The target was ribosome-binding factor A from the Patescibacteria group.

Target sequence: MQGRRNEKISSLLMKLAADFVERVSNKKSIITITSIDLSPDMKEAKVLFTVLPDSGEERALEFLKRQRSDFRDYVKKDWNMKFIPFFDFELDKGEKHRQRIDELLSQANRADQAYK

Starting antibody Fv, with heavy (HC) and light (LC) chains each numbered sequentially: VH: EVQLVESGGGLVQPGGSLRLSCAASGFTDDVYVTHWVRQAPGKGLEWVGAILDDLGSTNYADSVKGRFTISADTSKNTAYLQMNSLRAEDTAVYYCARGPLIKSLGGLQYWGQGTLVTVSS VL: DIQMTQSPSSLSASVGDRVTITCRASQVINSYLAWYQQKPGKAPKLLIYAASSLQSGVPSRFSGSGSGTDFTLTISSLQPEDFATYYCQQSYSYEPTFGQGTKVEIK

Folding the sequences together gives this model.
């Protein structure tokens, strides 16, 4: 089994997803592709992303879910095989959780500075 | 070193079957599509089909669809071309070749030296 | 099925000549075109991919141009090792096709 190959396919798809979002985004929010969750059989791929500001998350998610078919067509132009994953877009909850922890740690550090 | 080696060629009668192998060695863990390309004596190159080794996803030329099957055994780093219902026009040197999954990243960079298939009474 | 037509089918040239080979697709293939060199008894060798990108290790005297339907391979100064048959290949479709080949012979 070559788990490294799935990582390499995911990296290729991340680049394509970032390019695609850059082309179709209206730039009101910053959308960042953070990872691709590719199924072992490659039948499905989840495109994970974050949005800044947080207030734009729902709109960006709804927009990108409407773009699933167009993203698949975008990948298809450059894909060398007939069989290609079905894509979905999801907010990266793991990345948001890590960002929240980092923020809380930063707040704790500032509070500690007040105690000398 | 990177190497592709075809084997399994030979003489076979029309209507017969033959299985070719394409053994790969020295490749990194990058993603490759393995292709079969044939060349009839004194003629040009003809693409036959391809497989994405990890998943067995395949494409075929219309001229061989239904008669040829491409498969792979990733544990052996080997792709196979099963040829059934062979015809005289299938006589060719058969190459295996490898290139990227994403077309814009390259072409068929790696080639074997070929194996001859002769279909004759 | 996308047909690829090369011109000329053969040519004779001297060392040092500028050689131009053309390839025409039966429909738009954007820039999904590659060029291969093949010497007798040997496997093809990739020269150019994506119409104009030079493959690593290929001498800079080889260049490719074109997009859409009309493509050109140019050898700026022919060398003795360049006498071979050259093939174009489209990869726009899932059934790639080769041109019929252009044989470059010593004059």
């Amino acid at each position: 089994m070559q788990g490294r190959r799935n990582e390499k396919i995911s990296s290729l798809l991340m680049k394509l997803a970032a390019d695609f979002v850059e082309r179709v985004s209206n730039k009101k929010s910053i959308i960042t592709i953070t990872s691709i969750d590719l199924s072992p059989d490659m039948k499905e791929a989840k495109v994970l992303f974050t949005v800044l500001p947080d207030s734009g998350e729902e709109r960006a998610l709804e927009f990108l879910k409407r773009q699933r078919s167009d993203f698949r067509d975008y990948v298809k132009k450059d894909w060398n095989m007939k069989f290609i994953p079905f894509f979905d877009f999801e907010l990266d909850k793991g990345e948001k959780h890590r960002q929240r922890i980092d923020e809380l740690l930063s707040q704790a550090n500032r509070a500690d500075q007040a105690y000398k | 070193e990177v190497q592709l080696v075809e084997s399994g060629g030979g003489l076979v009668q029309p209507g017969g079957s033959l299985r070719l192998s394409c053994a790969a060695s020295g490749f990194t863990d990058d993603v490759y599509v393995t292709h079969w390309v044939r060349q009839a004596p004194g003629k040009g190159l003809e693409w036959v089909g391809a497989i994405l080794d990890d998943l067995g996803s395949t494409n075929y030329a219309d001229s061989v669809k239904g008669r040829f099957t491409i498969s792979a055994d990733t544990s052996k780093n080997t792709a196979y071309l099963q040829m059934n219902s062979l015809r005289a026009e299938d006589t060719a040197v058969y190459y295996c070749a490898r290139g990227p999954l994403i077309k814009s990243l390259g072409g068929l960079q790696y080639w074997g030296q070929g194996t001859l298939v002769t279909v004759s009474s | 099925d996308i047909q690829m037509t090369q011109s000329p089918s053969s040519l004779s040239a001297s060392v040092g000549d500028r050689v131009t080979i053309t390839c025409r697709a039966s429909q738009v293939i954007n820039s999904y075109l590659a060029w291969y060199q093949q010497k007798p008894g040997k496997a093809p060798k990739l020269l150019i991919y994506a119409a104009s990108s030079l493959q690593s290790g290929v001498p800079s005297r080889f260049s490719g141009s074109g997009s859409g339907t009309d493509f050109t391979l140019t050898i700026s100064s022919l060398q003795p090792e360049d006498f071979a048959t050259y093939y174009c290949q489209q990869s726009y479709s899932y059934e790639p096709t080769f041109g019929q080949g252009t044989k470059v012979e010593i004059k």

Nothing was measured experimentally; all structures and binding effects are computational predictions.

## Candidate 1: HC L101M

Methionine replaced HC Leu101 in CDR-H3. In the starting design, which served as the reference, this leucine rested against target Trp79 and shared a backbone-to-backbone hydrogen bond with target Asn80.

The predicted binding call for L101M was a large loss. The complex could not be modelled with confidence, so the new contacts were unknown. Methionine is also hydrophobic, which suggested that leucine's branched shape mattered beside Trp79. The reference stood.

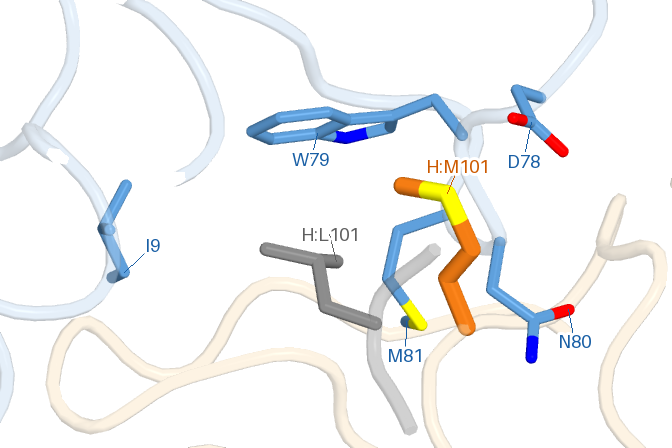
HC L101M laid onto the reference pose, with the old side chain gray, the new one orange, and target Ile9, Trp79, Asn80 and Met81 among the residues in blue. In every panel, a dashed line is a polar contact in that particular model; the discussion ignores those that don't recur across predictions.

## Candidate 2: HC L101G

This replacement put glycine at HC Leu101, removing the side chain that lay against target Trp79.

Computed affinity following L101G turned out far lower, and leucine was retained. No reliable pose emerged. Glycine can still form backbone hydrogen bonds, but it probably gave up hydrophobic packing and loosened the loop facing target Asn80.

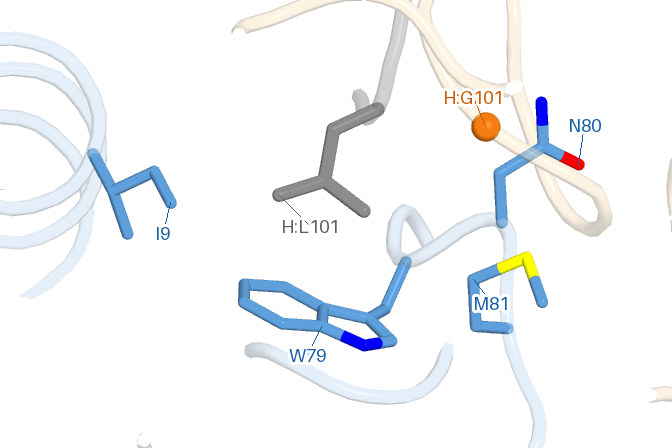
HC L101G laid onto the reference pose, near target Ile9, Trp79, Asn80 and Met81.

## Candidate 3: HC L101S

Small, polar serine took the place of HC Leu101 next to target Trp79 and Asn80.

Were the binder to take on L101S, the expected result would be a large loss of binding, so the reference was unchanged. Again the binder could not be placed reliably. Together, the three replacements suggested that this site needed both the nonpolar bulk and the shape of leucine.

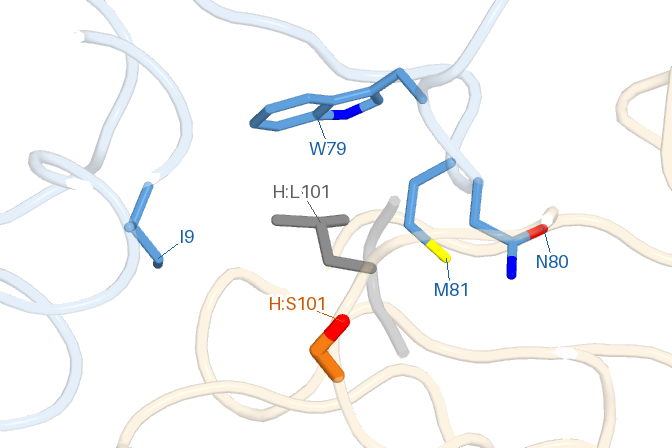
HC L101S overlaid on the reference pose, with target Ile9, Trp79, Asn80 and Met81.

## Candidate 4: HC K103S

Serine replaced HC Lys103 in CDR-H3. The lysine lay along target Asp78, Trp79 and Asn80, with its backbone hydrogen-bonded to that of Asp78.

The predicted binding call for K103S was a gain, and this candidate became the reference. HC Ser103 kept the backbone pairing, made another hydrogen bond from its backbone to Asp78, and also bonded to Asn80. Nearby, HC Leu101 gained a backbone hydrogen bond to target Asn80 and contact with target Met81.

Elsewhere, LC Tyr32 lost its hydrogen bonds to target Lys77 and Asp78, and HC Lys65 no longer sat close to the like charge of target Lys82. The short serine probably let the loop settle more closely against the target, outweighing the lost bonds.

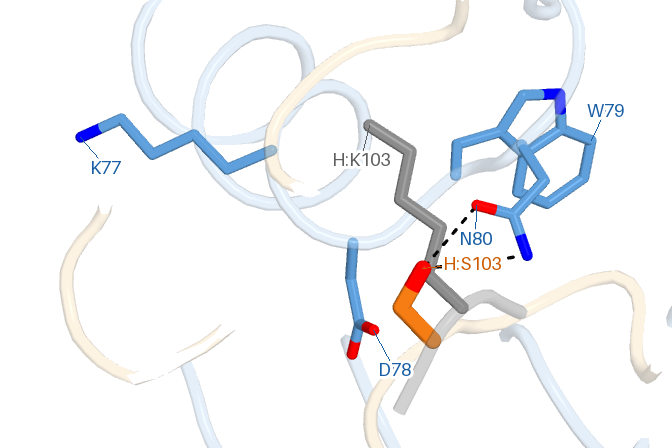
HC K103S with target Lys77, Asp78, Trp79 and Asn80.

## Candidate 5: HC A50V

Valine replaced HC Ala50, a CDR-H2 residue that only grazed target Met81.

Modelled affinity following A50V turned out far lower, and alanine stayed. The valine did pack against Met81, but the pose shifted. HC Asn59 lost its own contact with Met81 and its hydrogen bonds to the backbone of target Asn80 and Lys82. There was apparently too little room for two extra methyl groups without displacing neighbouring interactions.

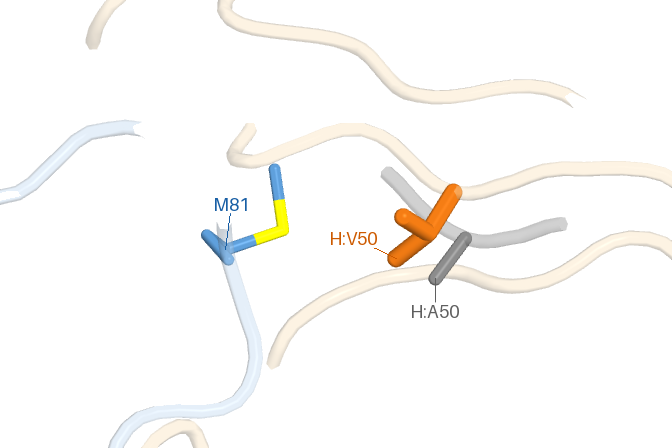
HC A50V beside target Met81.

## Candidate 6: LC Y94D

Aspartate replaced LC Tyr94 in CDR-L3, which in the reference leaned on target Met81 and Lys82.

Were the binder to adopt Y94D, the predicted result would be a large loss of binding, so it was set aside. The aspartate touched Lys82 without forming a salt bridge and no longer reached Met81. HC Asn59 also lost its Met81 contact and both hydrogen bonds to the target backbone. The aromatic ring likely supported this part of the interface in a way that a complementary charge could not.

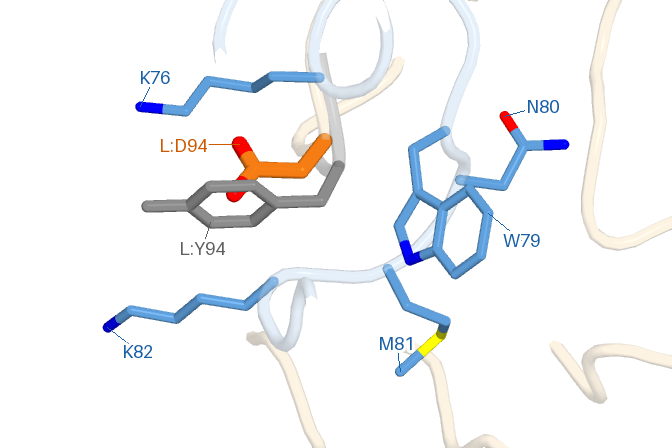
LC Y94D with target Lys76, Trp79, Asn80, Met81 and Lys82.

## Candidate 7: HC S104K

Lysine replaced HC Ser104 in CDR-H3, which hydrogen-bonded to target Asp78 through both its backbone and its side chain.

The computed binding call for S104K was a large loss, leaving the reference in place. There was no trustworthy pose to inspect. Although lysine could in principle pair with Asp78, the site probably depended on a short hydroxyl group. A long cationic chain may also have been crowded, or repelled by target Lys76 and Lys77.

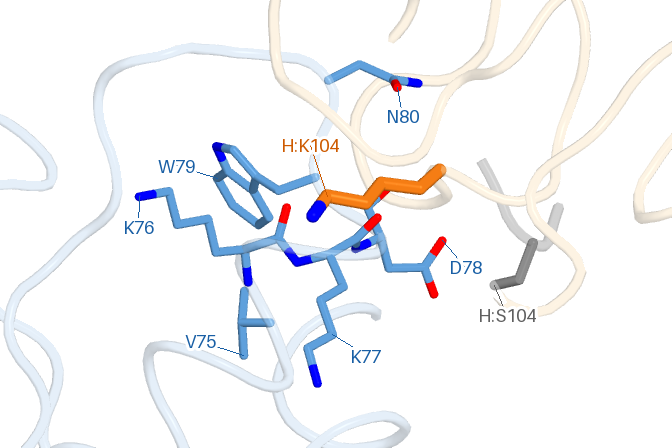
HC S104K laid onto the reference pose, with the target stretch from Val75 to Asn80.

## Candidate 8: HC N59L

Leucine replaced HC Asn59 in CDR-H2. The asparagine contacted target Met81 and Lys82 and hydrogen-bonded to the backbone of target Asn80 and Lys82.

Predicted affinity following N59L turned out far lower, and the replacement was dropped. The model gave no dependable arrangement of the complex. Leucine is close to asparagine in size, but its side chain cannot form hydrogen bonds, so it plausibly left polar groups on the target backbone without a partner.

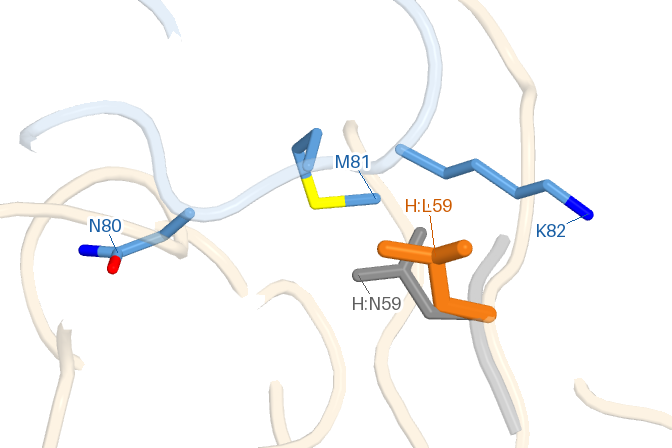
HC N59L overlaid on the reference pose, beside target Asn80, Met81 and Lys82.

## Candidate 9: HC T58W

Tryptophan replaced HC Thr58 in CDR-H2, which made only glancing contact with target Met81 and Lys82.

Were the binder to take on T58W, the modelled result would be a large loss of binding, so threonine was kept. The pose was too uncertain for contacts to explain this. One possibility was that the bulky indole disturbed the strand carrying HC Asn59.

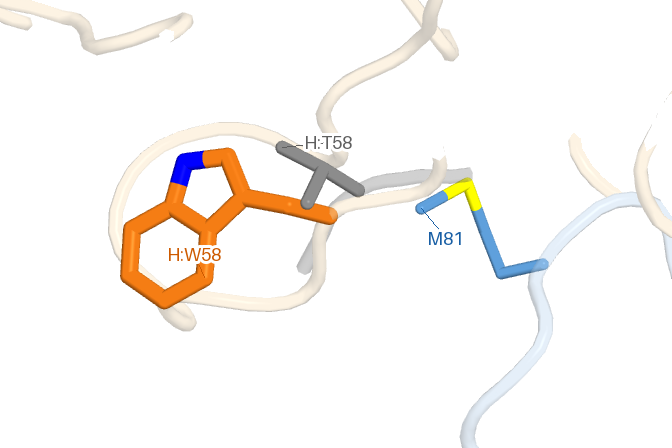
HC T58W with target Met81.

## Candidate 10: LC Y94E

This candidate put glutamate at LC Tyr94, whose ring lay against target Met81 and Lys82.

The predicted binding call for Y94E was a loss, though a smaller one than for aspartate, and tyrosine stayed. Glutamate kept the Lys82 contact, again without a salt bridge, and gave up Met81. HC Asn59 lost only its hydrogen bond to the backbone of target Asn80. The longer acid may have preserved more of the local geometry, but neither acid reproduced the ring's packing.

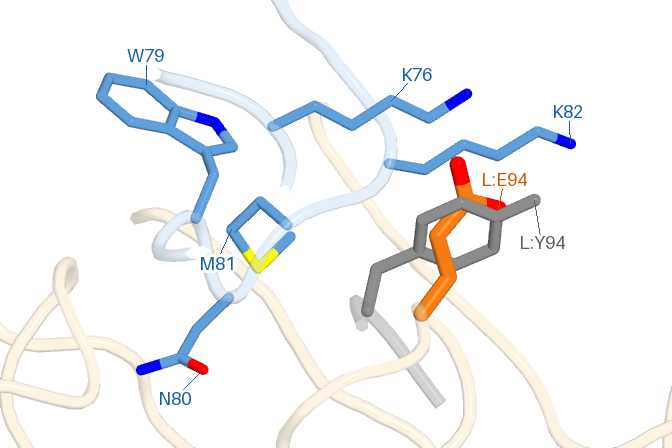
LC Y94E with target Lys76, Trp79, Asn80, Met81 and Lys82.

## Candidate 11: HC I102L

Leucine replaced its isomer at HC Ile102 in CDR-H3. In the reference, the isoleucine touched target Leu12, Leu16 and Asp78.

Computed affinity following I102L turned out higher, and this candidate, which also carried HC K103S, became the reference. HC Leu102 kept those contacts and added target Trp79. Moving the branch one carbon farther from the backbone probably gave a better fit to the hydrophobic patch where the target's helical leucines met Trp79.

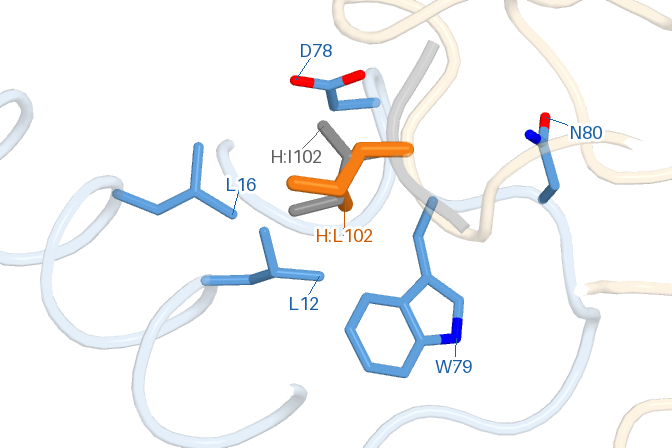
HC I102L with target Leu12, Leu16, Asp78, Trp79 and Asn80.

## Candidate 12: HC L105F

Phenylalanine replaced HC Leu105 in CDR-H3, which just brushed target Leu12.

Were the binder to adopt L105F, the expected result would be a loss of binding, so the reference held. The ring packed against Leu12, and HC Asp29 gained a salt bridge with target Lys8. These added contacts did not explain the loss, though the larger ring may have strained the loop.

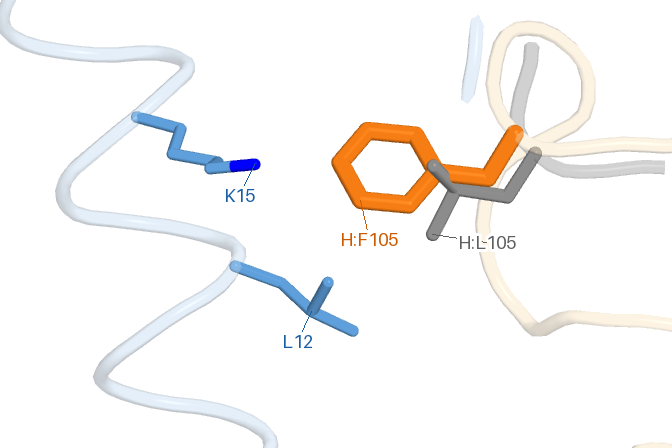
HC L105F near target Leu12 and Lys15.

## Candidate 13: LC N30W

Tryptophan replaced LC Asn30 in CDR-L1, which scarcely reached target Lys77.

The predicted binding call for N30W was essentially no change, and it was not carried forward. The indole lay against Lys77, while HC Asp29 lost contact with target Arg4. The two changes may have offset each other, or both may have mattered little.

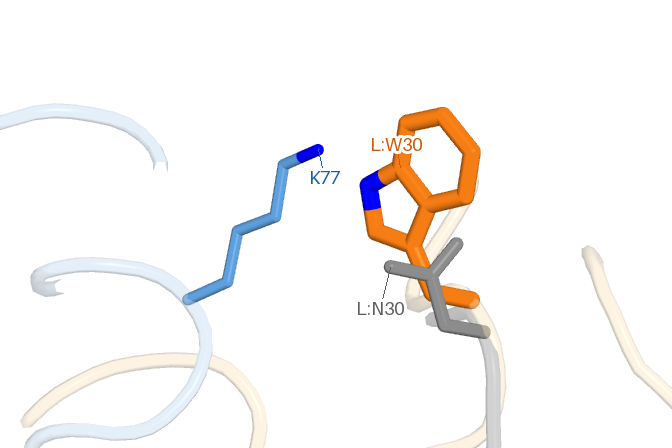
LC N30W beside target Lys77.

## Candidate 14: LC N30F

Phenylalanine took the place of LC Asn30, with its marginal contact to target Lys77.

Modelled affinity following N30F turned out about the same, and asparagine was retained. The ring rested on Lys77, and HC Leu55 picked up a contact with target Gln2. Since neither aromatic replacement helped, covering this flexible lysine probably contributed little.

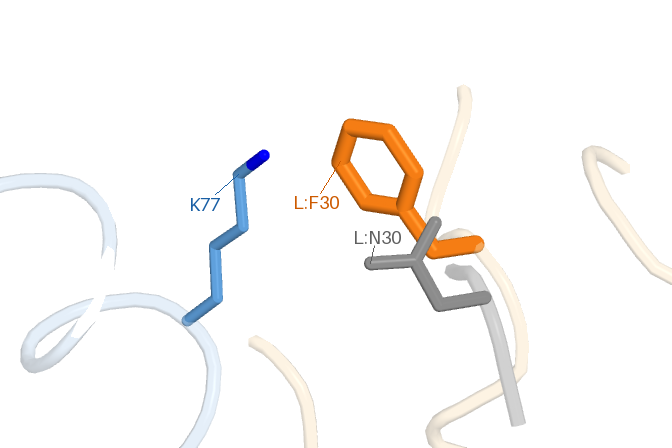
LC N30F beside target Lys77.

## What the predictions favored

The best design was candidate 11, which carried HC K103S and HC I102L. It was predicted to bind far better than the starting design, with moderate confidence in the modelled interface.

Final sequence: VH: EVQLVESGGGLVQPGGSLRLSCAASGFTDDVYVTHWVRQAPGKGLEWVGAILDDLGSTNYADSVKGRFTISADTSKNTAYLQMNSLRAEDTAVYYCARGPLLSSLGGLQYWGQGTLVTVSS VL: DIQMTQSPSSLSASVGDRVTITCRASQVINSYLAWYQQKPGKAPKLLIYAASSLQSGVPSRFSGSGSGTDFTLTISSLQPEDFATYYCQQSYSYEPTFGQGTKVEIK

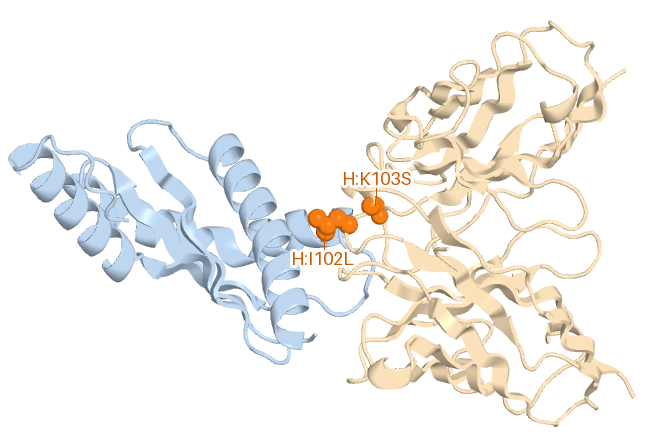
The whole final complex, with the target pale blue, the binder pale orange, and the side chains from HC K103S and I102L as orange spheres.

The predictions favored a CDR-H3 that hydrogen-bonded closely to target Asp78 and Asn80, largely through the backbone of HC Pro100 to Ser104. Small hydroxyl side chains suited HC positions 103 and 104 better than lysine. Leucine was preferred at HC positions 101 and 102, which together covered target Ile9, Leu12, Leu16 and Trp79, and even similar hydrophobic residues were not interchangeable there.

Target Met81 and Lys82 formed the other main anchor. The predictions favored a hydrogen-bonding amide at HC Asn59, an aromatic ring at LC Tyr94 and a small residue at HC Ala50, with HC Val33 and Leu52 adding nonpolar contact to Met81. In the final model, HC Asp29, Asp30 and Asp53 also formed salt bridges with target Arg4, Lys8 and Arg5, respectively, although no candidate tested them.

The predictions disfavored acids at LC position 94 and the bulkier residues tried at HC positions 50, 58 and 105, and were indifferent to aromatics at LC position 30. Overall, they favored refining the fit of residues already engaged with the target over enlarging those that only grazed it.